Researcher: The target is an HTH merR-type domain-containing protein from Actinomycetes.

Its sequence is: MTTLETAPAEQVHEGDFITPGVAAQHSLTPGQVAAMFNVNPKTVARWASSGVLSSIRTPGGHRRFREADVVALLNRRS

The starting antibody Fv, numbered sequentially along each chain, is: VH: QVQLQQSGPRLVRPSQTLSLTCAISGDSVSNKVRFWSWIRQSPSRGLEWLGRTIFLLNGRNDYAVSVKSRITVNPDTSRNQFTLQLNSVTPEDTALYYCARGSVESEEGFLAGFDYWGQGTLVTVSS VL: QSALTQPASVSGSPGQSITISCTGTSSDIGSNDFVNWYQQHPDKAPKVLLYEYSKRQSGVSSRFSGSKSGNTASLTISGLQAEDQADYHCSSRSAKSPNVFGGGTKLTVL

This is the structural model for those sequences.
């Protein structure tokens, strides 16, 4: 298993402004996450809505996910 | 354009390791929207997905349950290729082996189809 | 095994339409849209025709169409041509594997 070598993730709380650093950490699309977990993209959407995975939205309204959070979830489910 | 070129031995003895290489041109093994897979085909089993490497998350791999204990798939960014190693082979592993590219290129979509395939390598496991 | 079930062979005459079925469970066909279809000519690698059960890959003729009802996906080839003679494979996602394949269908054009 290869450990993700990123700085400890900054937590994004409800109401926080998104900084450029937080935005850069959120590089994964819903499709990429779905493929990594072998699930329907709508399941990933439910995870975002329910708080299972934190996400941010681009100006176009698309969700982005943080690699560290995805790795943490993959490790819990493996 | 995009091309997957396979190489590796065509005859392997039982109990040894089957090793194949898939060299990529027109794309990068490190492309974050790609999943690079090995698939095999035999008359008795048809097409069978074996495993894949996902360059994201520092090389995460997924393997079919049937071969999980014996398989390794590794990316090699310096040579722009990925490899298959299948340990402890038996005659049941005799098959035509393919490498293939999968992609996730849209925001909410998921393209699970394999749009580019290698030429195939018929590997015989026999004494 | 829980492979996707396809008929072993189908046949048709030039100009006719034929349909190839791919039947699985609720979890691998019924509740998921990620069914793909591949065409494979002798001694060649498979070539993706359709993805998401009905969407055509770039460059694929509109004679190829797909549908899904219940736990069965279908590939329809209209205006059958000699070059359509090939093996056809369906695939989908399952709970335990990102890809499972059907057993394949040999299409003969008479």
């Amino acid at each position: 298993m290869t450990t993700l070598e990123t700085a400890p993730a900054e937590q994004v709380h409800e109401g926080d402004f998104i900084t450029p650093g937080v935005a850069a950490q959120h590089s994964l699309t819903p499709g990429q996450v779905a493929a990594m977990f072998n699930v329907n993209p709508k399941t990933v959407a439910r995870w975002a809505s329910s708080g299972v995975l934190s996400s941010i939205r681009t100006p176009g309204g698309h969700r982005r996910f943080r690699e560290a959070d995805v790795v943490a979830l993959l490790n819990r489910r493996s | 354009q995009v091309q997957l070129q396979q190489s590796g031995p065509r005859l392997v003895r039982p109990s040894q390791t089957l090793s194949l290489t898939c060299a990529i041109s027109g794309d990068s093994v490190s492309n974050k929207v790609r999943f690079w897979s090995w698939i095999r085909q035999s008359p008795s089993r048809g097409l069978e997905w074996l495993g894949r490497t996902i360059f994201l998350l520092n090389g995460r791999n997924d393997y079919a349950v049937s071969v999980k204990s014996r398989i390794t798939v590794n990316p090699d960014t310096s040579r722009n290729q990925f490899t298959l190693q299948l340990n402890s082979v038996t005659p049941e592993d005799t098959a035509l082996y393919y490498c293939a590219r999968g992609s996730v290129e849209s925001e909410e979509g998921f393209l699970a189809g394999f749009d580019y395939w290698g030429q195939g390598t018929l590997v015989t496991v026999s004494s | 095994q829980s492979a996707l079930t396809q008929p072993a062979s189908v046949s048709g005459s030039p100009g006719q339409s034929i349909t190839i079925s791919c039947t699985g469970t609720s979890s691998d066909i019924g509740s998921n849209d990620f069914v793909n279809w591949y065409q494979q000519h002798p001694d060649k690698a498979p070539k993706v025709l359709l993805y998401e059960y009905s969407k055509r890959q770039s460059g694929v003729s509109s004679r190829f169409s797909g549908s899904k009802s219940g736990n069965t996906a279908s590939l329809t080839i209209s205006g059958l041509q000699a070059e359509d003679q090939a093996d056809y494979h369906c695939s989908s996602r399952s709970a335990k594997s990102p890809n499972v394949f059907g057993g394949g269908t040999k299409l003969t054009v008479l």

Modeller: The structures and binding effects here are model predictions, so experiments might show something different.

Researcher: The first trial is light Ser31→Thr/Arg93→Tyr/Ser94→Thr. Light Ser31 grazes target Asn40. In CDR-L3, Arg93 rests against target Asn38 and hydrogen-bonds to its backbone, while the Ser94 backbone bonds to the same residue. What happens?

Modeller: The variant is less likely to bind, by the model, so the starting design remains the current lead. No reliable pose emerges. Losing the arginine's hydrogen bond may matter, but the three mutations cannot be separated.

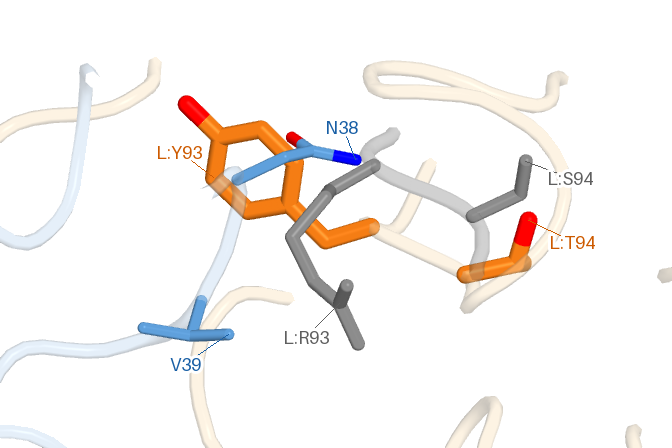
Light Arg93→Tyr/Ser94→Thr beside target Asn38 and Val39, with old side chains gray, new ones orange and target residues blue. Here and below, any dashes link polar atoms that lie close in one sampled model; the text follows the consensus of the predictions, so the two can differ.

Researcher: What about heavy Arg52→Asp? This CDR-H2 arginine hydrogen-bonds to the backbone of target Ala35.

Modeller: That is predicted to diminish binding, and the antibody cannot be placed with confidence. Aspartate is short and negative, so it probably cannot replace arginine as a donor to a backbone carbonyl.

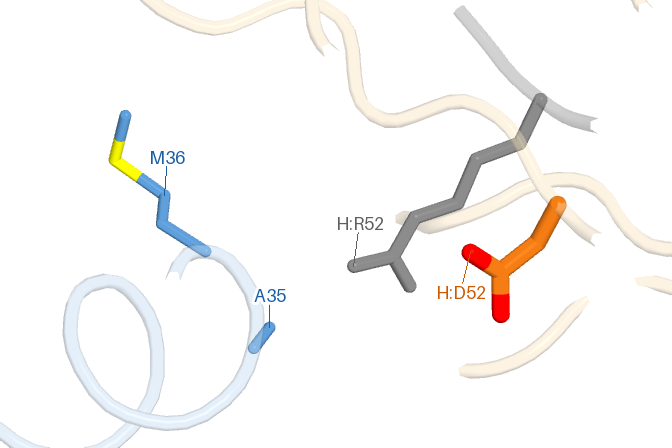
Heavy Arg52→Asp with target Ala35 and Met36.

Researcher: Heavy Arg60, also in CDR-H2, lies against target Leu74. How does Arg60→Asn fare?

Modeller: It is about level by the score and is not kept. Heavy Asn60 hydrogen-bonds to target Asn75, nearby packing shifts, and heavy Lys32 loses its backbone bond to target Gln32. The gains and losses may cancel.

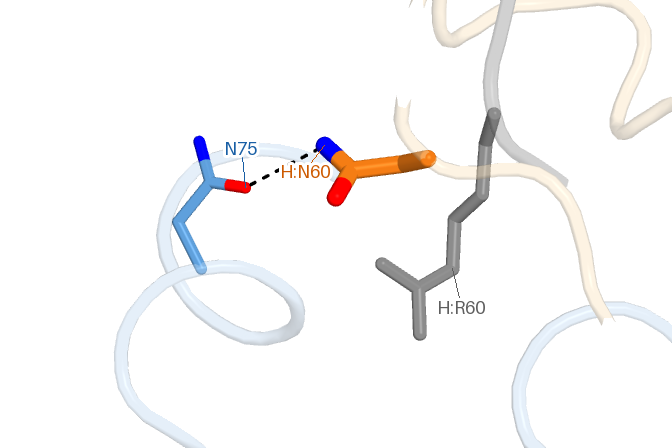
Heavy Arg60→Asn near target Asn75, with the old binder laid onto the new pose.

Researcher: Next is heavy Phe35→Trp with light Arg93→Asn/Lys96→Gln. Heavy Phe35 in CDR-H1 touches target Ala35, light Arg93 holds target Asn38, and light Lys96 has no steady contact.

Modeller: The combination is inferior by the score and gives no dependable pose. Tryptophan could crowd the target helix, or asparagine could be too short to reach the backbone as arginine does. Neither effect is isolated.

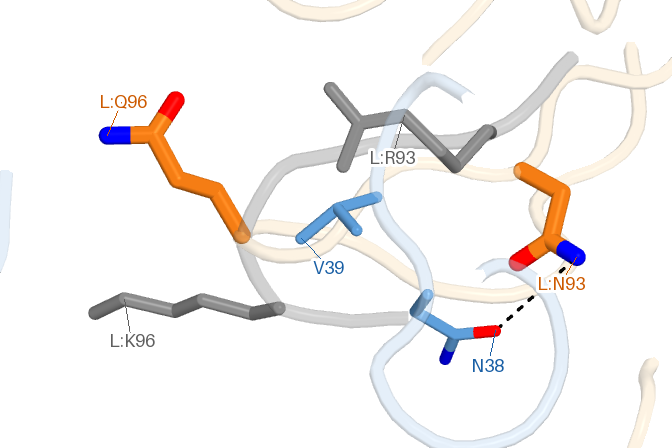
Light Arg93→Asn/Lys96→Gln with target Asn38 and Val39.

Researcher: And heavy Val33→Lys with light Asn32→Asp/Ser94→Thr? Heavy Val33 brushes target Gln32, light Asn32 in CDR-L1 has no stable partner, and light Ser94 bonds through its backbone to target Asn38.

Modeller: Together they are predicted to boost binding, and this becomes the current lead. Heavy Lys33 still only brushes Gln32, light Asp32 just reaches target Asn40, and light Thr94 keeps the backbone bond. These contacts hardly explain the gain, though the new charges may complement the target better.

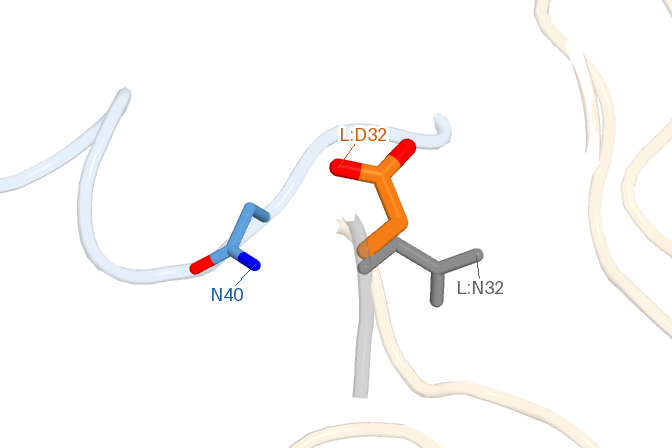
Light Asn32→Asp beside target Asn40.

Researcher: From there, consider heavy Lys32→Tyr/Leu56→Tyr/Val104→Tyr, one in each heavy CDR. The lysine's backbone bonds to target Gln32, the leucine meets target Leu28 and Met36, and the valine sits against target Gly31 and Gln32.

Modeller: This variant is far less likely to bind, by the model, and has no trustworthy pose. Three large rings may be more than this close-fitting surface can accommodate.

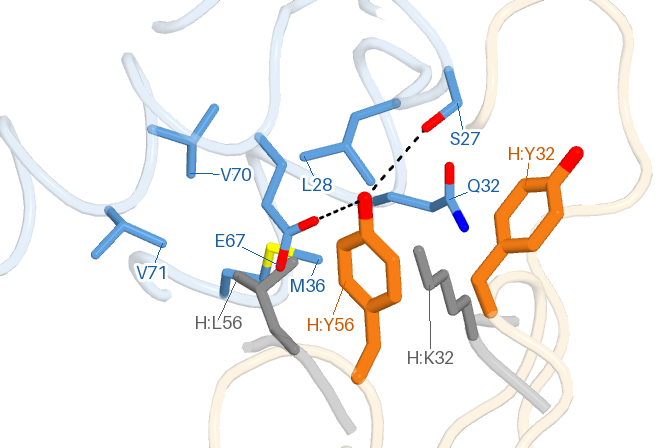
Heavy Lys32→Tyr/Leu56→Tyr among target residues including Leu28, Gln32, Met36 and Glu67.

Researcher: What of heavy Leu56→Tyr/Leu57→Tyr/Gly109→Tyr? In CDR-H2, Leu56 contacts target Leu28 and Met36, and Leu57 contacts target Glu67 and Val71. Gly109 in CDR-H3 skims target Gly31 and Pro41.

Modeller: By the score, it is inferior to the current lead. Heavy Tyr56 meets target Met36 and Glu67, Tyr57 moves to target Asn75, and Tyr109 leans on target Pro41. The rings find partners, but perhaps fit less well than the leucines do against nonpolar Leu28 and Val71.

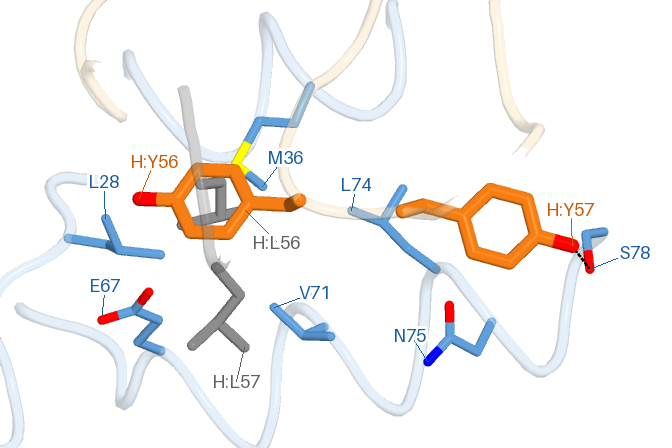
Heavy Leu56→Tyr/Leu57→Tyr with target residues including Leu28, Met36, Glu67, Val71 and Asn75.

Researcher: Another trial combines heavy Leu57→Phe with light Asp32→Ser/Thr94→Ser. The leucine lies on target Glu67 and Val71, the aspartate grazes target Asn40, and the threonine's backbone bonds to target Asn38.

Modeller: These mutations are predicted to diminish binding. Heavy Phe57 adds target Leu28, Met36 and Val70 to its partners, and both light contacts persist. The contacts do not explain the decline, and broader packing evidently guarantees nothing.

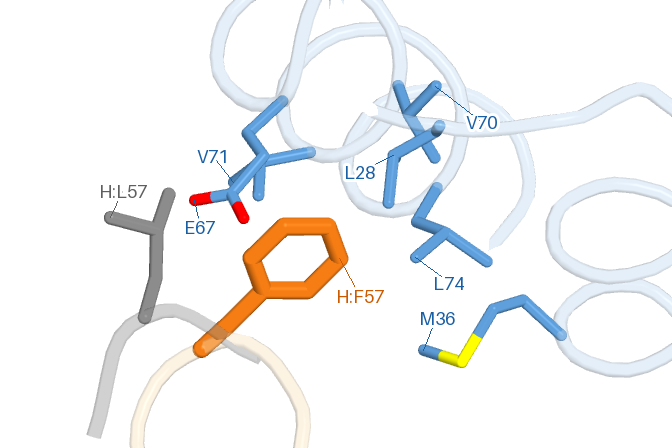
Heavy Leu57→Phe with target Leu28, Met36, Glu67, Val70, Val71 and Leu74.

Researcher: Light Pro98 in CDR-L3 rests against target Asn38. What does Pro98→Thr do?

Modeller: It leaves the antibody less likely to bind, by the model. Light Thr98 gains a backbone bond to Asn38, but light Arg93 and Thr94 lose their bonds to it, and heavy Glu107 parts from target His62. Proline's rigidity probably keeps its neighbours aligned on Asn38.

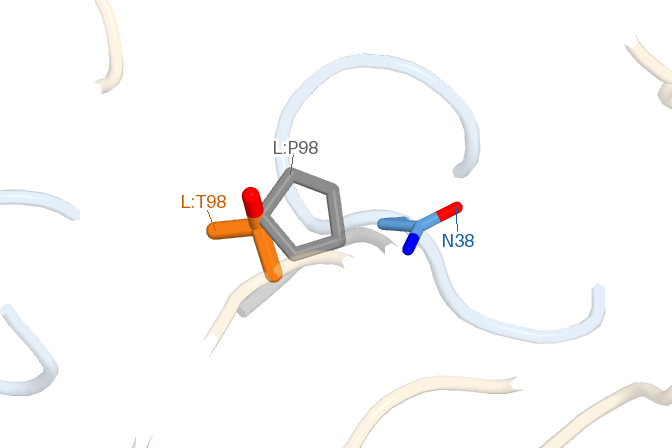
Light Pro98→Thr at target Asn38, with the old binder laid onto the new pose.

Researcher: How about heavy Ala112→Val, at a CDR-H3 position with no steady target contact?

Modeller: It is superior by the score and joins the current lead. The valine makes no lasting contact either, and heavy Leu56 loses touch with target Leu28. Any benefit is presumably indirect, perhaps from a larger side chain bracing the loop.

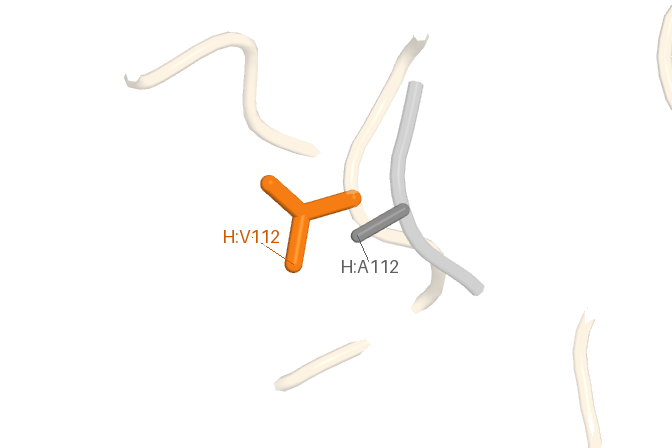
Heavy Ala112→Val, with no target residue close enough to be drawn.

Researcher: Now take heavy Lys32→Ser/Arg60→Tyr/Glu107→Asp. In the current lead, Lys32 bonds to target Gln32 and forms a salt bridge with target Glu67. Arg60 touches target Leu74 and bonds to Asn75. Glu107 in CDR-H3 shares a backbone bond with target Gly31, lies against His62 and pairs with Arg64.

Modeller: The set is predicted to diminish binding. Heavy Ser32 bonds to Gln32 but loses Glu67. Heavy Tyr60 keeps Leu74 and trades Asn75 for target Met36, while heavy Asp107 keeps His62 and Arg64 without the Gly31 bond. The lost polar links may outweigh the new ones.

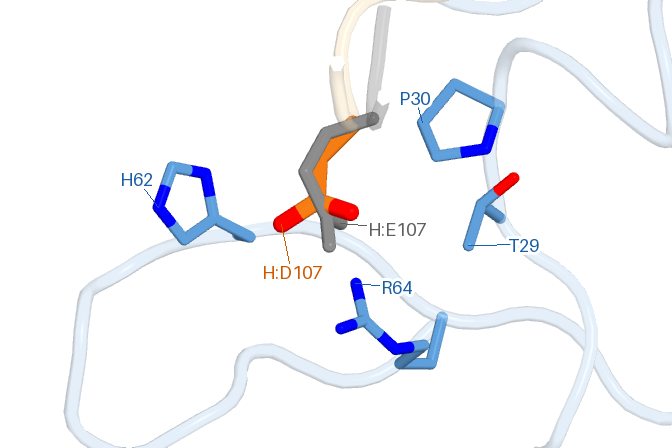
Heavy Glu107→Asp with target Thr29, Pro30, His62 and Arg64.

Researcher: What follows from heavy Leu57→Phe/Asn58→Ile/Leu111→Lys? Leu57 contacts target Glu67 and Val71, with a backbone bond to the former. Asn58 has no regular partner, and Leu111 in CDR-H3 touches target Ala35.

Modeller: The result is inferior by the score. Heavy Phe57 again spreads over the nonpolar patch but lacks the backbone bond, Ile58 reaches target Met36, and Lys111 has no steady contact. Heavy Leu56 also loses target Val71, so the ring may compete with its neighbour, though any of the three mutations could be responsible.

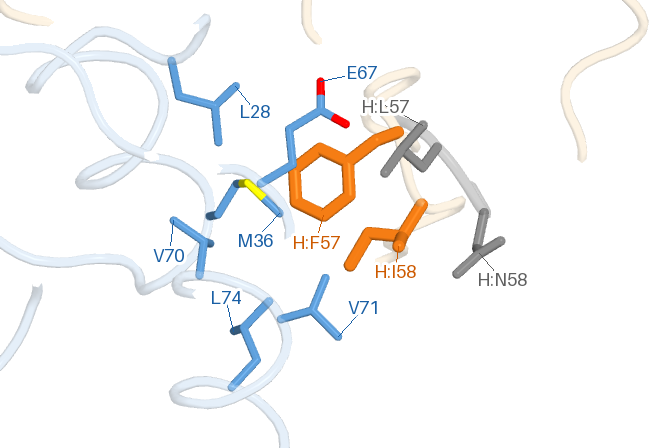
Heavy Leu57→Phe/Asn58→Ile near target Leu28, Met36, Glu67 and Val71, with the old binder laid onto the new pose.

Researcher: And heavy Asn58→Gly alone, given that the asparagine has no steady hold on the target?

Modeller: By the model, that variant is less likely to bind. Glycine makes no contact, but packing rearranges: target Met36 gains heavy Leu57 and Arg60 while losing heavy Phe35, and target Glu67 loses heavy Leu56 and its salt bridge with heavy Lys32. Glycine may loosen CDR-H2 enough to disturb its surroundings.

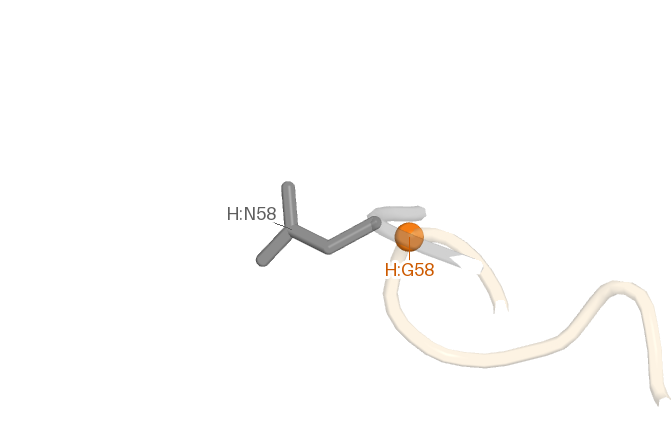
Heavy Asn58→Gly, with the old binder laid onto the new pose and no target residue close enough to be drawn.

Researcher: Heavy Gly109 only skims target Gly31 and Pro41. What about Gly109→Ser?

Modeller: Serine is predicted to diminish binding. The same faint contacts remain, so they offer no explanation. CDR-H3 may need a backbone shape here that glycine adopts most easily.

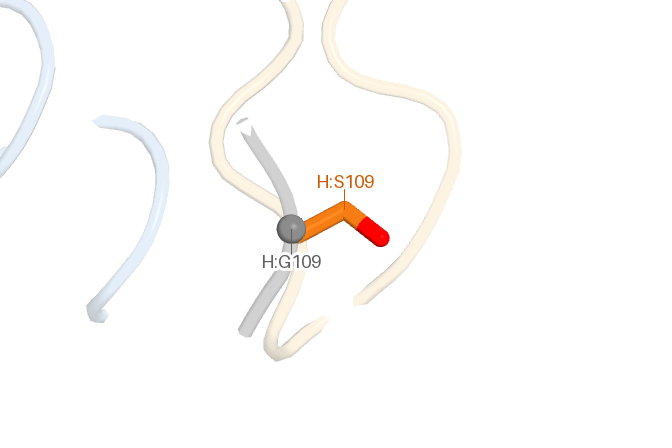
Heavy Gly109→Ser, with no target residue near enough to be shown.

Researcher: Next comes heavy Arg52→Leu/Val104→Leu with light Arg93→Tyr. The heavy and light arginines bond to the backbones of target Ala35 and Asn38 respectively, and the valine sits against target Gly31 and Gln32.

Modeller: This is far inferior by the score, with no convincing pose. Neither leucine nor tyrosine reproduces arginine's long, charged hydrogen-bond donor. That fits the earlier replacements of these arginines, although extra bulk at heavy 104 may contribute.

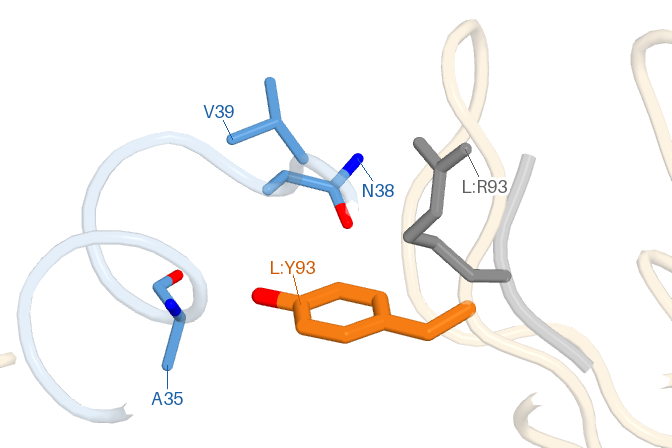
Light Arg93→Tyr near target Ala35, Asn38 and Val39, with the variant laid onto the earlier design's pose.

Researcher: How does heavy Lys32→Ser/Leu57→Ser with light Ala95→Asp compare? The lysine engages target Gln32 and Glu67, the leucine covers target Glu67 and Val71, and the CDR-L3 alanine brushes target Asn38.

Modeller: It is less likely to bind than the current lead, by the model. Both serines keep their backbone bonds, heavy Ser32 adds a bond to Gln32, and light Asp95 still only brushes Asn38. The salt bridge and the leucine's packing are gone, plausibly because serine is too small and has no charge.

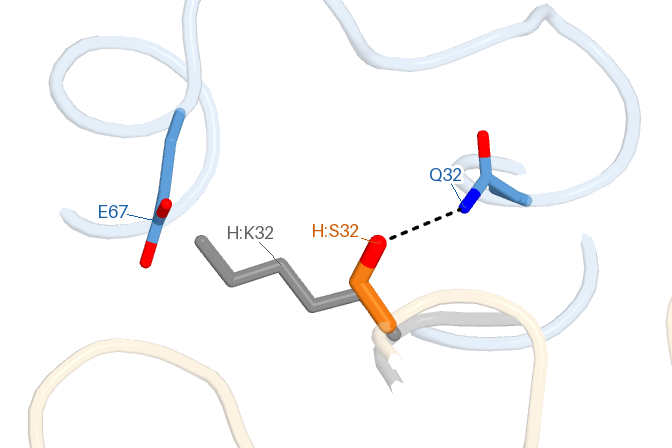
Heavy Lys32→Ser with target Gln32 and Glu67.

Researcher: What does heavy Arg60→Tyr do by itself? The arginine touches target Leu74 and hydrogen-bonds to target Asn75.

Modeller: It comes out inferior by the score. Tyrosine keeps Leu74 but loses the Asn75 bond. Since asparagine makes that bond at no evident cost in an earlier design, this site seems to suit a polar, nonaromatic side chain.

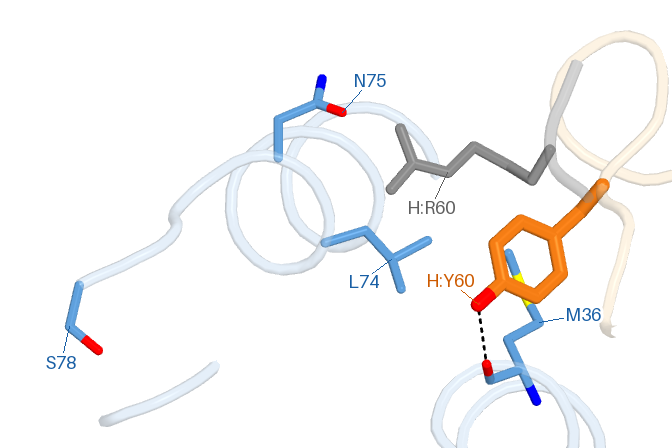
Heavy Arg60→Tyr with target Met36, Leu74, Asn75 and Ser78.

Researcher: Consider heavy Gly59→Pro/Glu107→Asp/Leu111→Ser. Gly59 in CDR-H2 has no steady contact, Glu107 engages target Gly31, His62 and Arg64, and Leu111 touches target Ala35.

Modeller: These are predicted to boost binding, and all three are carried forward. Heavy Asp107 keeps the Gly31 bond and Arg64 salt bridge but leaves His62, while Pro59 and Ser111 have no stable partners. In CDR-H1, Lys32 swaps its bond with target Gln32 for one with target Ser27, and Lys33 settles against both. Proline may stiffen CDR-H2, but no single mutation can take the credit, and Asp107 also appears in an inferior variant.

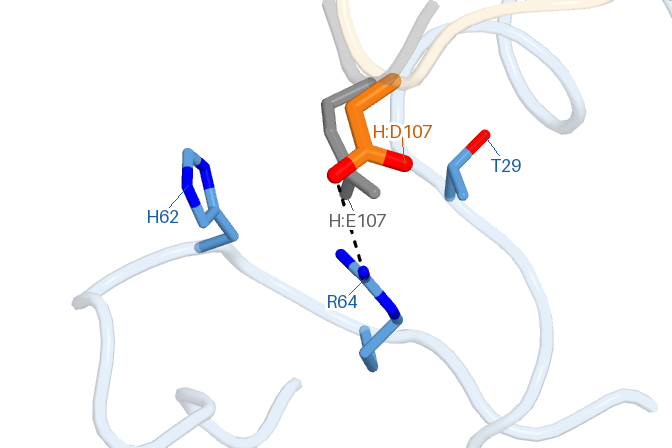
Heavy Glu107→Asp with target Thr29, His62 and Arg64.

Researcher: Which design is best overall?

Modeller: That one, which carries heavy Val33→Lys/Gly59→Pro/Glu107→Asp/Leu111→Ser/Ala112→Val and light Asn32→Asp/Ser94→Thr. It is far more likely to bind than the start, by the model, and its predicted interface is moderately confident.

Its sequence is: VH: QVQLQQSGPRLVRPSQTLSLTCAISGDSVSNKKRFWSWIRQSPSRGLEWLGRTIFLLNPRNDYAVSVKSRITVNPDTSRNQFTLQLNSVTPEDTALYYCARGSVESDEGFSVGFDYWGQGTLVTVSS VL: QSALTQPASVSGSPGQSITISCTGTSSDIGSDDFVNWYQQHPDKAPKVLLYEYSKRQSGVSSRFSGSKSGNTASLTISGLQAEDQADYHCSSRTAKSPNVFGGGTKLTVL

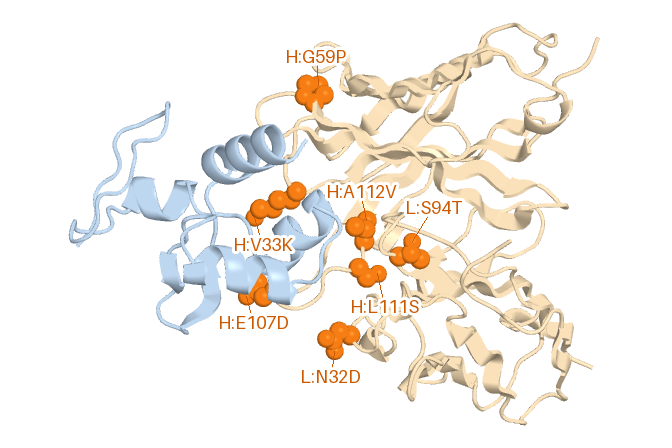
The whole final complex, with the target pale blue, the binder pale orange and side chains that differ from the start as orange spheres.

Researcher: So what does this target want from a binder?

Modeller: The predictions favor a nonpolar centre, with heavy Phe35, Ile54, Leu56 and Leu57 covering the helices around target Ala35, Met36 and Val71, and heavy Val104 and Phe110 against target Gly31. They favor arginines at heavy 52 and light 93 to bond with the target backbone, and a CDR-L3 that keeps Pro98 and its backbone bonds to target Asn38.

Around that centre they favor complementary charges: heavy Lys32 for target Glu67, an acid at heavy 107 for target Arg64, and light Asp32, which pairs with target Lys42 in the final complex. Heavy 60 suits a hydrogen-bonding partner for target Asn75. Residues with little or no contact matter too, with heavy Asn58, Gly109 and Val112 preferred. The predictions argue against replacing the two backbone-binding arginines or loosening the loops and, from combined mutations only, against aromatic rings at heavy 56 and 57 or more bulk at heavy 104.